Minibinder designs against rubrerythrin

The target is rubrerythrin from unclassified Phycisphaerae.

Target sequence: MQTNNSQAGSADLPETVPPPTDESPGHGPDKLLAIGAYGETVAAYRYLVLSEKASREDHRRTFADMADEEQGHKQRLQKLLAELYPQADFVLAPEDKELVVTGPRVIDVRDDASIGEAMRMILDTERKTAAFYAEHARHMPTAALRALFKELAEEGAEHHQRLREIARETGLPDS

Starting binder sequence: MTEMEKLVEEYISKNAPKAKKMNYFEREKFFKKIAKIIAKELGLKSKAEIFLIIMENWDAYASRQ

Folding the sequences together gives this model.
């Protein structure tokens, strides 16, 4: 497995994926980069809110780190978008955004119940984002872009796992 | 509708003709600037929430085209 350097979760997701037969419908690589960047932007904001509201200091630090990581992912995607597709001119439709985000983009975290609801929403978002990157990696036109999407899928799975651990440590119900 | 949401709607409506002529990168930069202006008007420290609301408003407006 020479191309699979990230081992977060080692989920069996890619082992059953058939060879691509055509490009992904409705999205070129420029739009796929923008969709990813949108998801990372929402994720970075949501983790920043949690880093301010979580009651345990170690959880606040972990959320702050995750916010920084998502911001870094956004910047990598946007840099490649600008370098490879400098004339990009599109708008993300609601259905594009649903590929990488669950629930209201702005979260209102005031108490333990709303933290729990936010964490469940973010868990589902991380699952969607990882699936988005994994599904579309094969459709990216260069080895570098394919490797980036594979890496981001694995990092999303890692974030999902870290978030699940925090949820259990706070006594939140399993979703 | 919150005061923040009202301001975003007003700014998007006023600036839509200009924003339609921008490419993806120019619009994001422009919307970050608008978010700073609105944050200042509301006395808020963070612009991140406002920027997301701007993106949602713009994408909804442009998708109707």
């Amino acid at each position: 497995m020479q191309t699979n350097n990230s081992q977060a979760g080692s989920a069996d997701l890619p082992e059953t994926v058939p060879p691509p037969t055509d490009e992904s419908p409705g999205h070129g690589p420029d739009k796929l980069l923008a969709i990813g960047a949108y998801g990372e932007t929402v994720a970075a904001y949501r983790y920043l809110v949690l880093s301010e509201k979580a009651s345990r200091e170690d959880h606040r630090r972990t959320f702050a780190d995750m916010a920084d990581e998502e911001q870094g992912h956004k910047q990598r995607l946007q840099k490649l978008l600008a370098e490879l597709y400098p004339q990009a001119d599109f708008v993300l439709a609601p259905e594009d955004k649903e590929l990488v985000v669950t629930g209201p983009r702005v979260i209102d975290v005031r108490d333990d119940a709303s933290i729990g609801e936010a964490m469940r929403m973010i868990l589902d978002t991380e699952r969607k984002t990882a699936a988005f990157y994994a599904e579309h990696a094969r459709h990216m036109p260069t080895a570098a872009l394919r490797a980036l999407f594979k890496e981001l899928a694995e990092e999303g799975a890692e974030h999902h796992q870290r978030l699940r651990e925090i949820a259990r440590e706070t006594g939140l119900p399993d979703s | 509708m919150t005061e923040m949401e009202k301001l975003v709607e007003e700014y998007i409506s006023k600036n839509a003709p200009k924003a339609k002529k921008m490419n993806y990168f120019e619009r994001e930069k422009f919307f970050k600037k608008i978010a700073k202006i609105i944050a200042k008007e509301l006395g808020l420290k963070s612009k991140a929430e406002i920027f997301l609301i701007i993106m949602e408003n713009w994408d909804a407006y442009a998708s109707r085209q």

All structures and outcomes described here were computed, and none was measured in an experiment.

Design 1. The replacements E28N and E49Y reduced predicted binding relative to the starting binder, which remained the parent. Binder E28 had formed a salt bridge with target K74 and a hydrogen bond with Q78, whereas the shorter, neutral asparagine only grazed Q78. Tyrosine kept position 49 against target Y45 and V106. Either replacement could have been responsible.

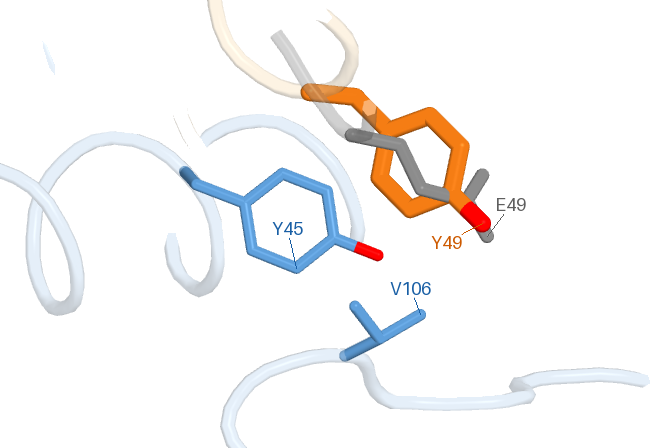
E49Y beside target Y45 and V106, with the old side chain gray, the new one orange and target residues blue. In every panel, a dashed line is a polar contact in that particular model; the description keeps to bonds found in a majority of the models.

Design 2. Y24A with L52D was predicted to destabilize the complex severely. In the parent, binder Y24 lay against target A34, L81 and F90, and L52 against V42 and Y45. The variant could not be placed reliably, plausibly because it removed a large ring from one hydrophobic patch and put a charge into another.

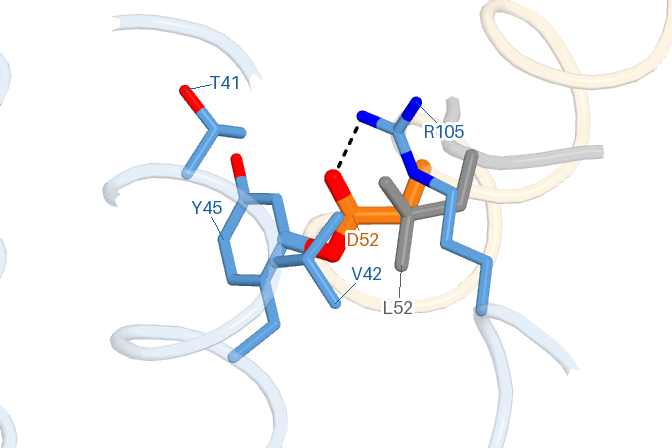
L52D with target T41, V42, Y45 and R105.

Design 3. With Y24V and E56Y, predicted binding was reduced. Valine at binder position 24 still touched target F90 but no longer reached A34 or L81. Tyrosine at 56 rested against target R105, without the glutamate's hydrogen bond to Y38 or its salt bridges to K97 and R105. Both losses may have mattered.

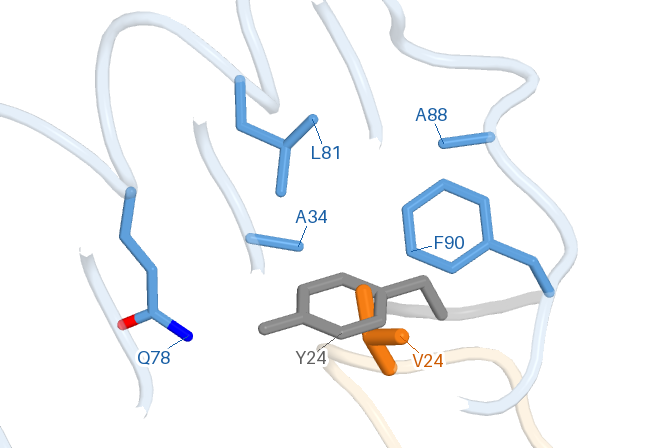
Y24V with target A34, Q78, L81, A88 and F90.

Design 4. F25E and S63K together sharply reduced predicted binding and left no trustworthy pose. Binder F25 had covered target L81, A82, P86 and A88, a largely nonpolar surface that would poorly accommodate a carboxylate. Binder S63 had only brushed target P94, so F25E seemed the likelier cause, although it was not isolated.

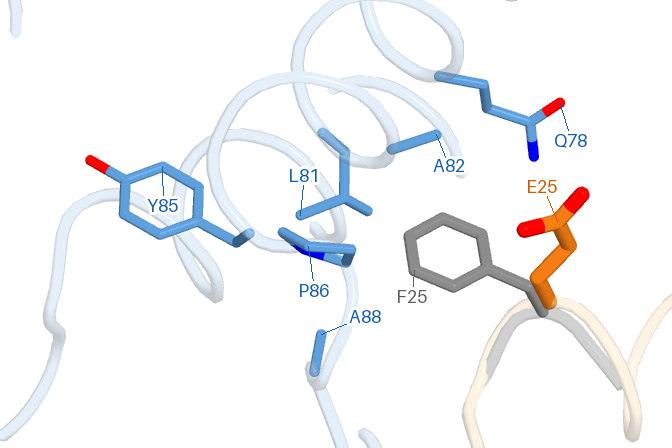
F25E laid onto the parent's pose, with target Q78, L81, A82, Y85, P86 and A88.

Design 5. The pair E56W and S63M was predicted to destabilize the complex. On the binder's third helix, tryptophan lay against target K97 and R105, and methionine reached V91 and A93. That added packing apparently did not repay the loss of binder E56's salt bridges and hydrogen bond.

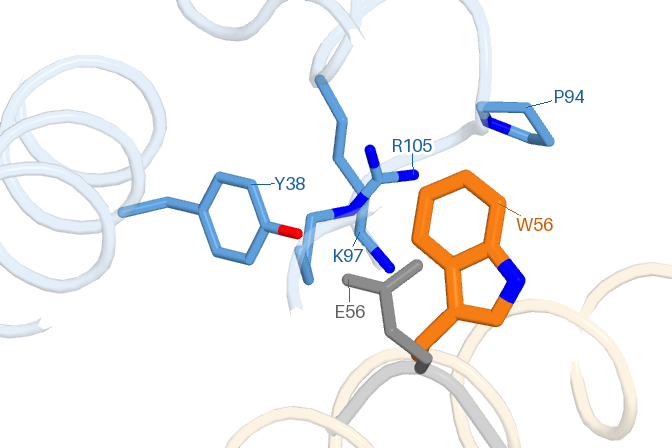
E56W with target Y38, P94, K97 and R105.

Design 6. Predicted binding fell steeply with A48S and E49D. Both binder positions had leaned on target Y45, and E49 also on V106. Serine is more polar than alanine, and aspartate keeps glutamate's charge with less reach, so both may have weakened this packing. No dependable pose emerged to check that reading.

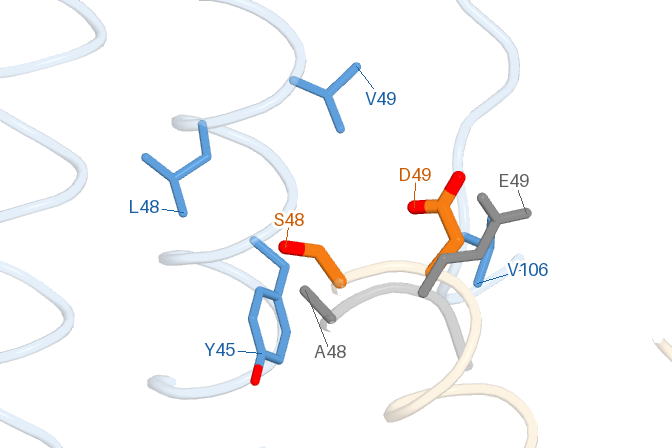
A48S and E49D with target Y45, L48, V49 and V106.

Design 7. A48V combined with E56P was predicted to be strongly destabilizing, and the binder's placement became uncertain. Proline removed the carboxylate that had engaged target Y38, K97 and R105, and probably disturbed the binder's third helix. Valine may also have been too bulky where binder A48 had met target Y45.

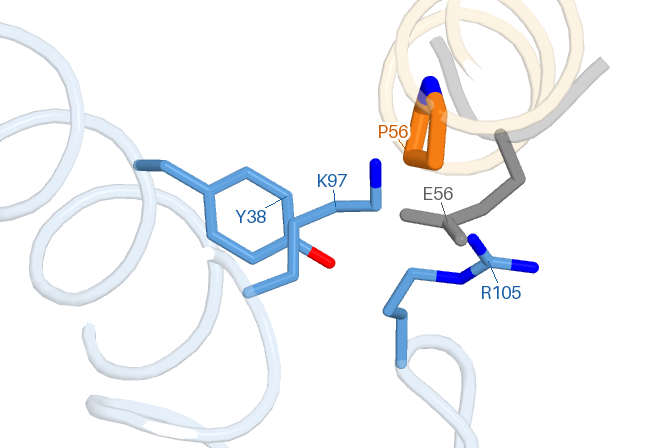
E56P with target Y38, K97 and R105.

Design 8. F25G and D59W greatly reduced predicted binding, again without a credible pose. Glycine, a poor helix former, left the binder's second helix with no side chain to offer the patch around target L81 and A82. Tryptophan removed binder D59's salt bridge with target K97. Their separate costs were unknown.

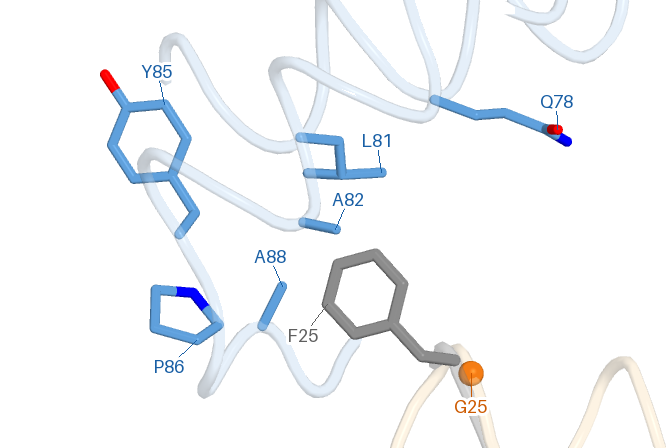
F25G with target Q78, L81, A82, Y85, P86 and A88.

Design 9. Pairing E49Y with I53L reduced predicted binding. Tyrosine kept the contacts with target Y45 and V106, while leucine lost the steady hold that binder I53 had on V106. Binder E56 gained packing against target Y38, evidently too little to compensate.

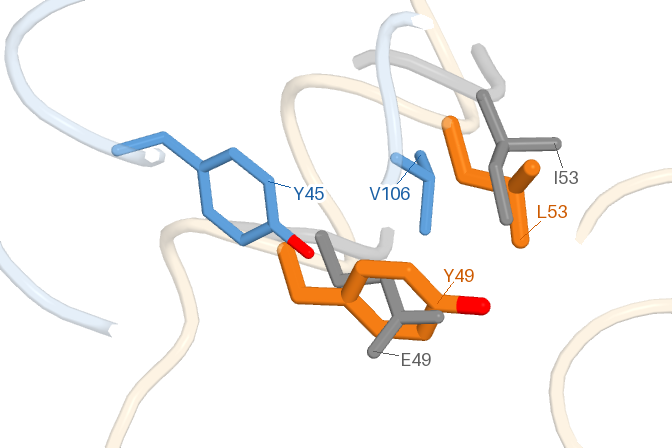
E49Y and I53L with target Y45 and V106.

Design 10. E49F alone was predicted to destabilize the complex. Phenylalanine met target Y45 and V106 just as glutamate had, so the contacts did not explain the decline. The result did suggest that E49Y had contributed to the losses in designs 1 and 9.

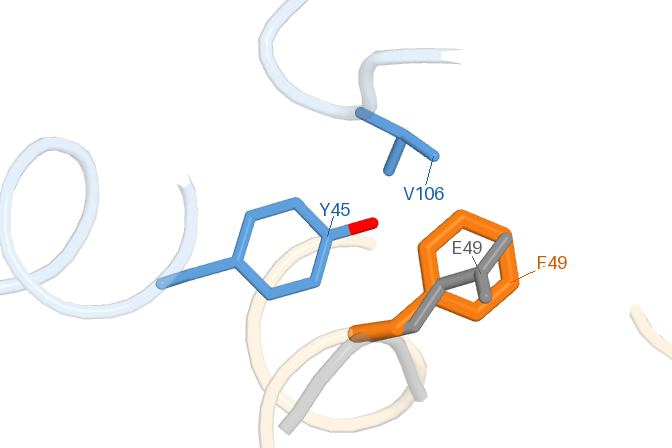
E49F with target Y45 and V106.

Design 11. The single replacement A62V reduced predicted binding. Both side chains touched target V91, and the larger one found no new partner. The contacts gave no clear cause, though branched valine is less comfortable in a helix than alanine.

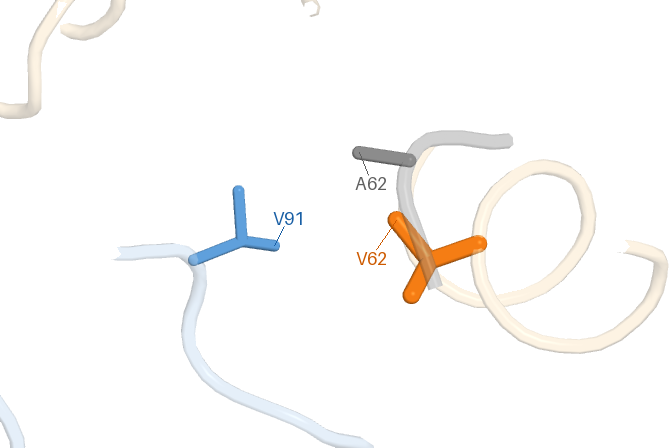
A62V with target V91.

Design 12. Y24F with E49W was predicted to destabilize the complex markedly, and no pose could be trusted. Binder position 24 kept the ring that had faced target A34, L81 and F90, losing only its hydroxyl. Tryptophan near target Y45 fitted the poor showing of aromatics at binder position 49, but a role for the hydroxyl could not be excluded.

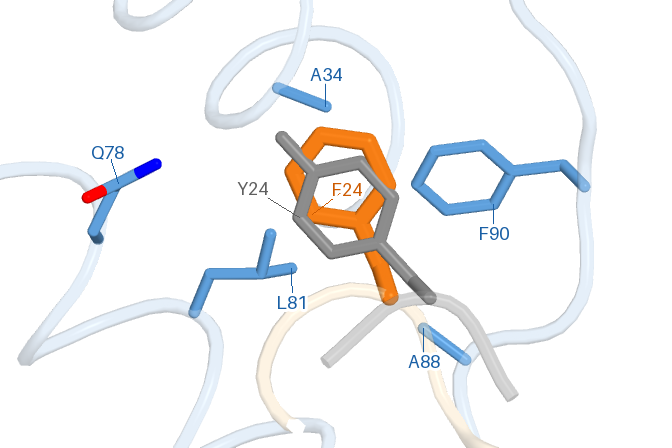
Y24F with target A34, Q78, L81, A88 and F90.

Design 13. N23T and E28Q greatly improved predicted binding, and this design became the parent. Binder N23, in a loop, had skimmed target P86, A88 and D89, whereas threonine settled against Q87. Glutamine at 28 gave up the salt bridge to target K74 and the hydrogen bond to Q78, showing that both were dispensable here. Binder F25 lost contact with target L81, and binder K32 no longer sat near the like charge of target K74. The loop contact and reduced repulsion may have helped, but neither replacement could be credited alone.

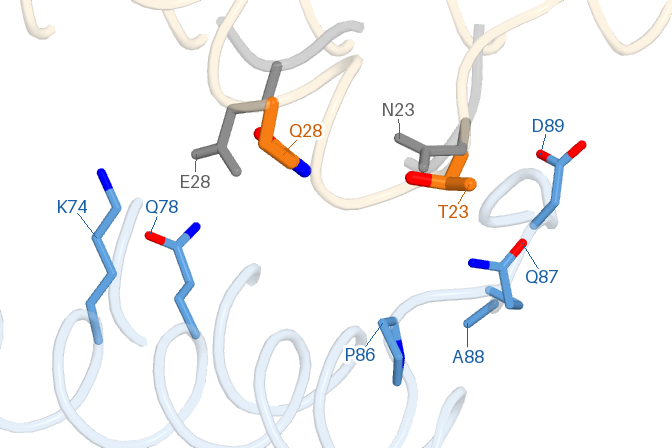
N23T and E28Q with target K74, Q78, P86, Q87, A88 and D89.

Design 14. L52I was predicted to stabilize the complex and was carried into the new parent. Isoleucine retained the leucine's contacts with target V42 and Y45 and also reached R105. Because size and hydrophobicity were preserved, the gain probably came from a better fitting shape.

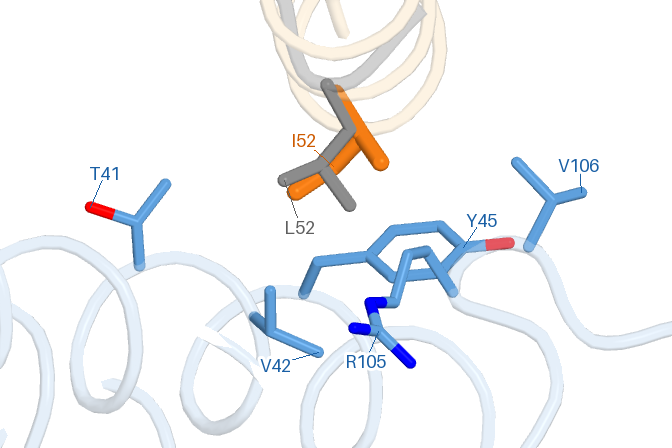
L52I with target T41, V42, Y45, R105 and V106.

Design 15. R64S left predicted binding essentially unchanged and was not retained. Neither side chain, near the binder's C terminus, made a lasting contact with the target, consistent with a position outside the interface.

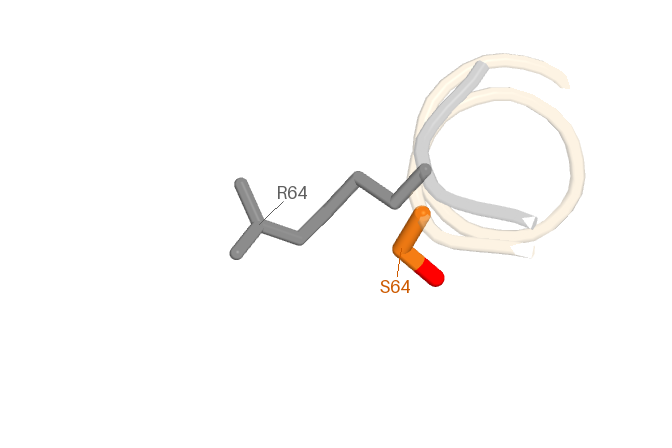
R64S, with no target residue close enough to be drawn.

Design 16. Predicted binding was much reduced by Q28K and F51Y. Lysine lay against target Q78, and tyrosine kept the phenylalanine's contact with target T41. Elsewhere, binder Y24 gained target A88 and binder F25 gained L81 and P86, while binder T23 and A48 lost target Q87 and Y45, respectively. A positive charge near target K74, or a hydroxyl crowding T41, might have shifted the fit.

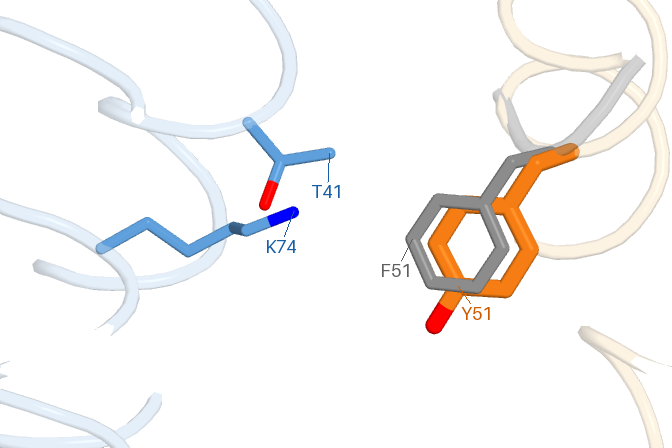
F51Y with target T41 and K74.

Design 17. F25L with S63L improved predicted binding, and both replacements passed into the parent. Binder F25 had by then been resting only on target A82, whereas leucine engaged Q78, L81 and A82. Leucine at 63 reached target V91, where serine had made no steady contact. Broader nonpolar packing at either site could have supplied the gain.

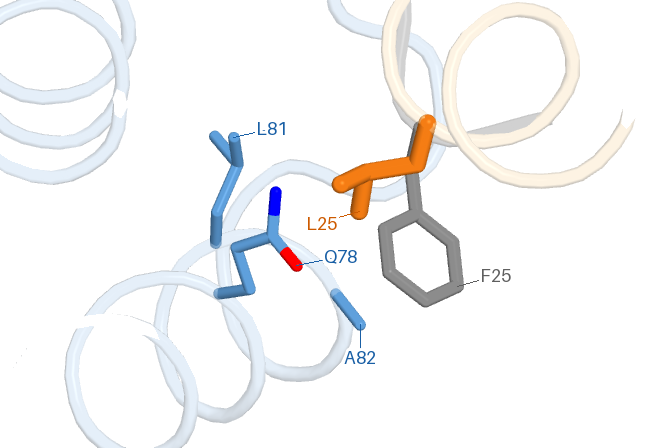
F25L with target Q78, L81 and A82.

Design 18. With I53L alone, predicted binding was about the same, and the parent stood. Leucine touched target V106 as isoleucine had. This pointed further toward E49Y as the liability in design 9, although the parent had changed since then.

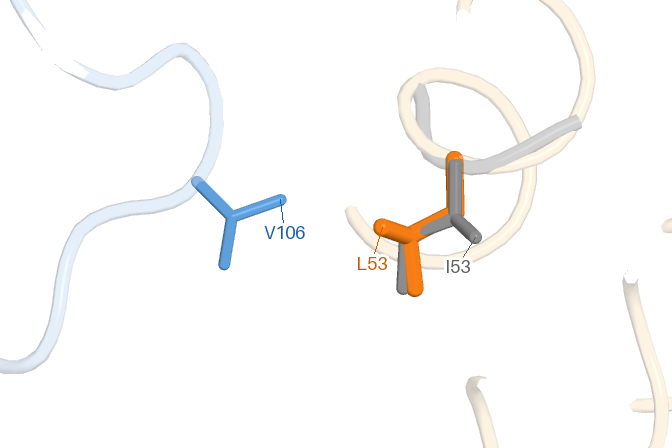
I53L with target V106.

Design 19. I53L with I54A also left predicted binding effectively unchanged, and neither was kept. Leucine again met target V106, while binder position 54 had no stable target contact before or after. A new hydrogen bond from binder Q28 to target Q78 brought no evident benefit.

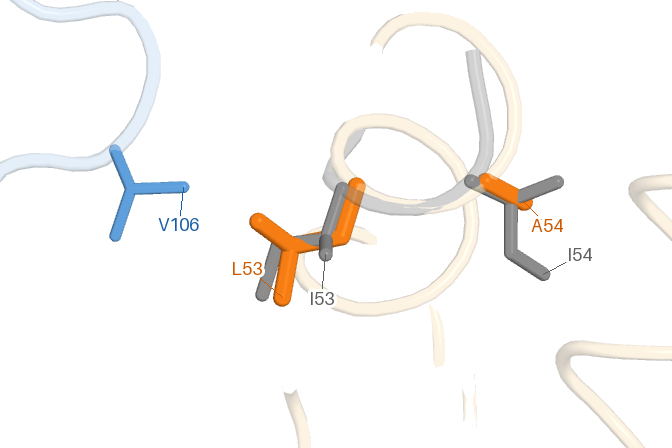
I53L and I54A with target V106.

Design 17 was the best overall, carrying N23T, F25L, E28Q, L52I and S63L. Its interface was modelled with confidence, and its predicted binding was greatly improved over the start.

Final binder sequence: MTEMEKLVEEYISKNAPKAKKMTYLERQKFFKKIAKIIAKELGLKSKAEIFIIIMENWDAYALRQ

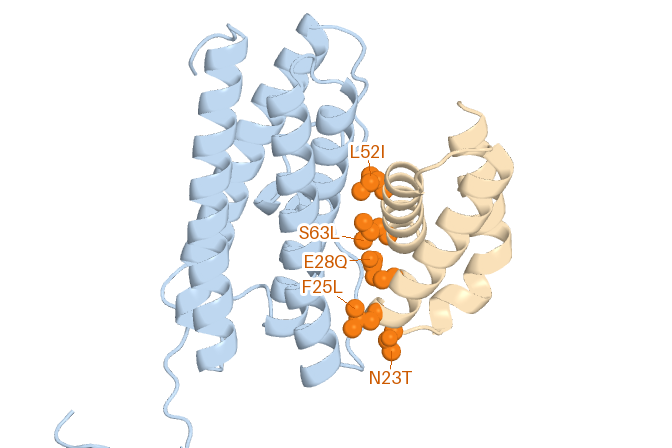
The final complex, with the target pale blue, the binder pale orange and side chains that differ from the start as orange spheres.

The predictions favored hydrophobic coverage of the target around A34, L81, A82 and F90, supplied by binder Y24 and L25. Beside them, binder T23 met target Q87, the backbone of binder Y24 hydrogen-bonded to that of target A88, and binder R27 paired with target D89 and the F90 backbone. Neutral glutamine served at binder position 28.

Along the binder's third helix, the preferred arrangement placed small A48 against target Y45, E49 against Y45 and V106, and branched I52 against V42, Y45 and R105. Binder F51 and M55 covered target T41, and either isoleucine or leucine at 53 suited target V106. Acidic binder residues E56 and D59 complemented target K97, with E56 also hydrogen-bonding to target Y38. Binder A62 and L63 covered target V91, while positions 54 and 64 tolerated smaller residues.

The clearest things to avoid were an aromatic at binder position 49 and valine at 62. Paired replacements also argued, less directly, against shrinking Y24, putting acid or glycine at 25, lysine at 28 or aspartate at 52, and removing the carboxylates at 56 and 59.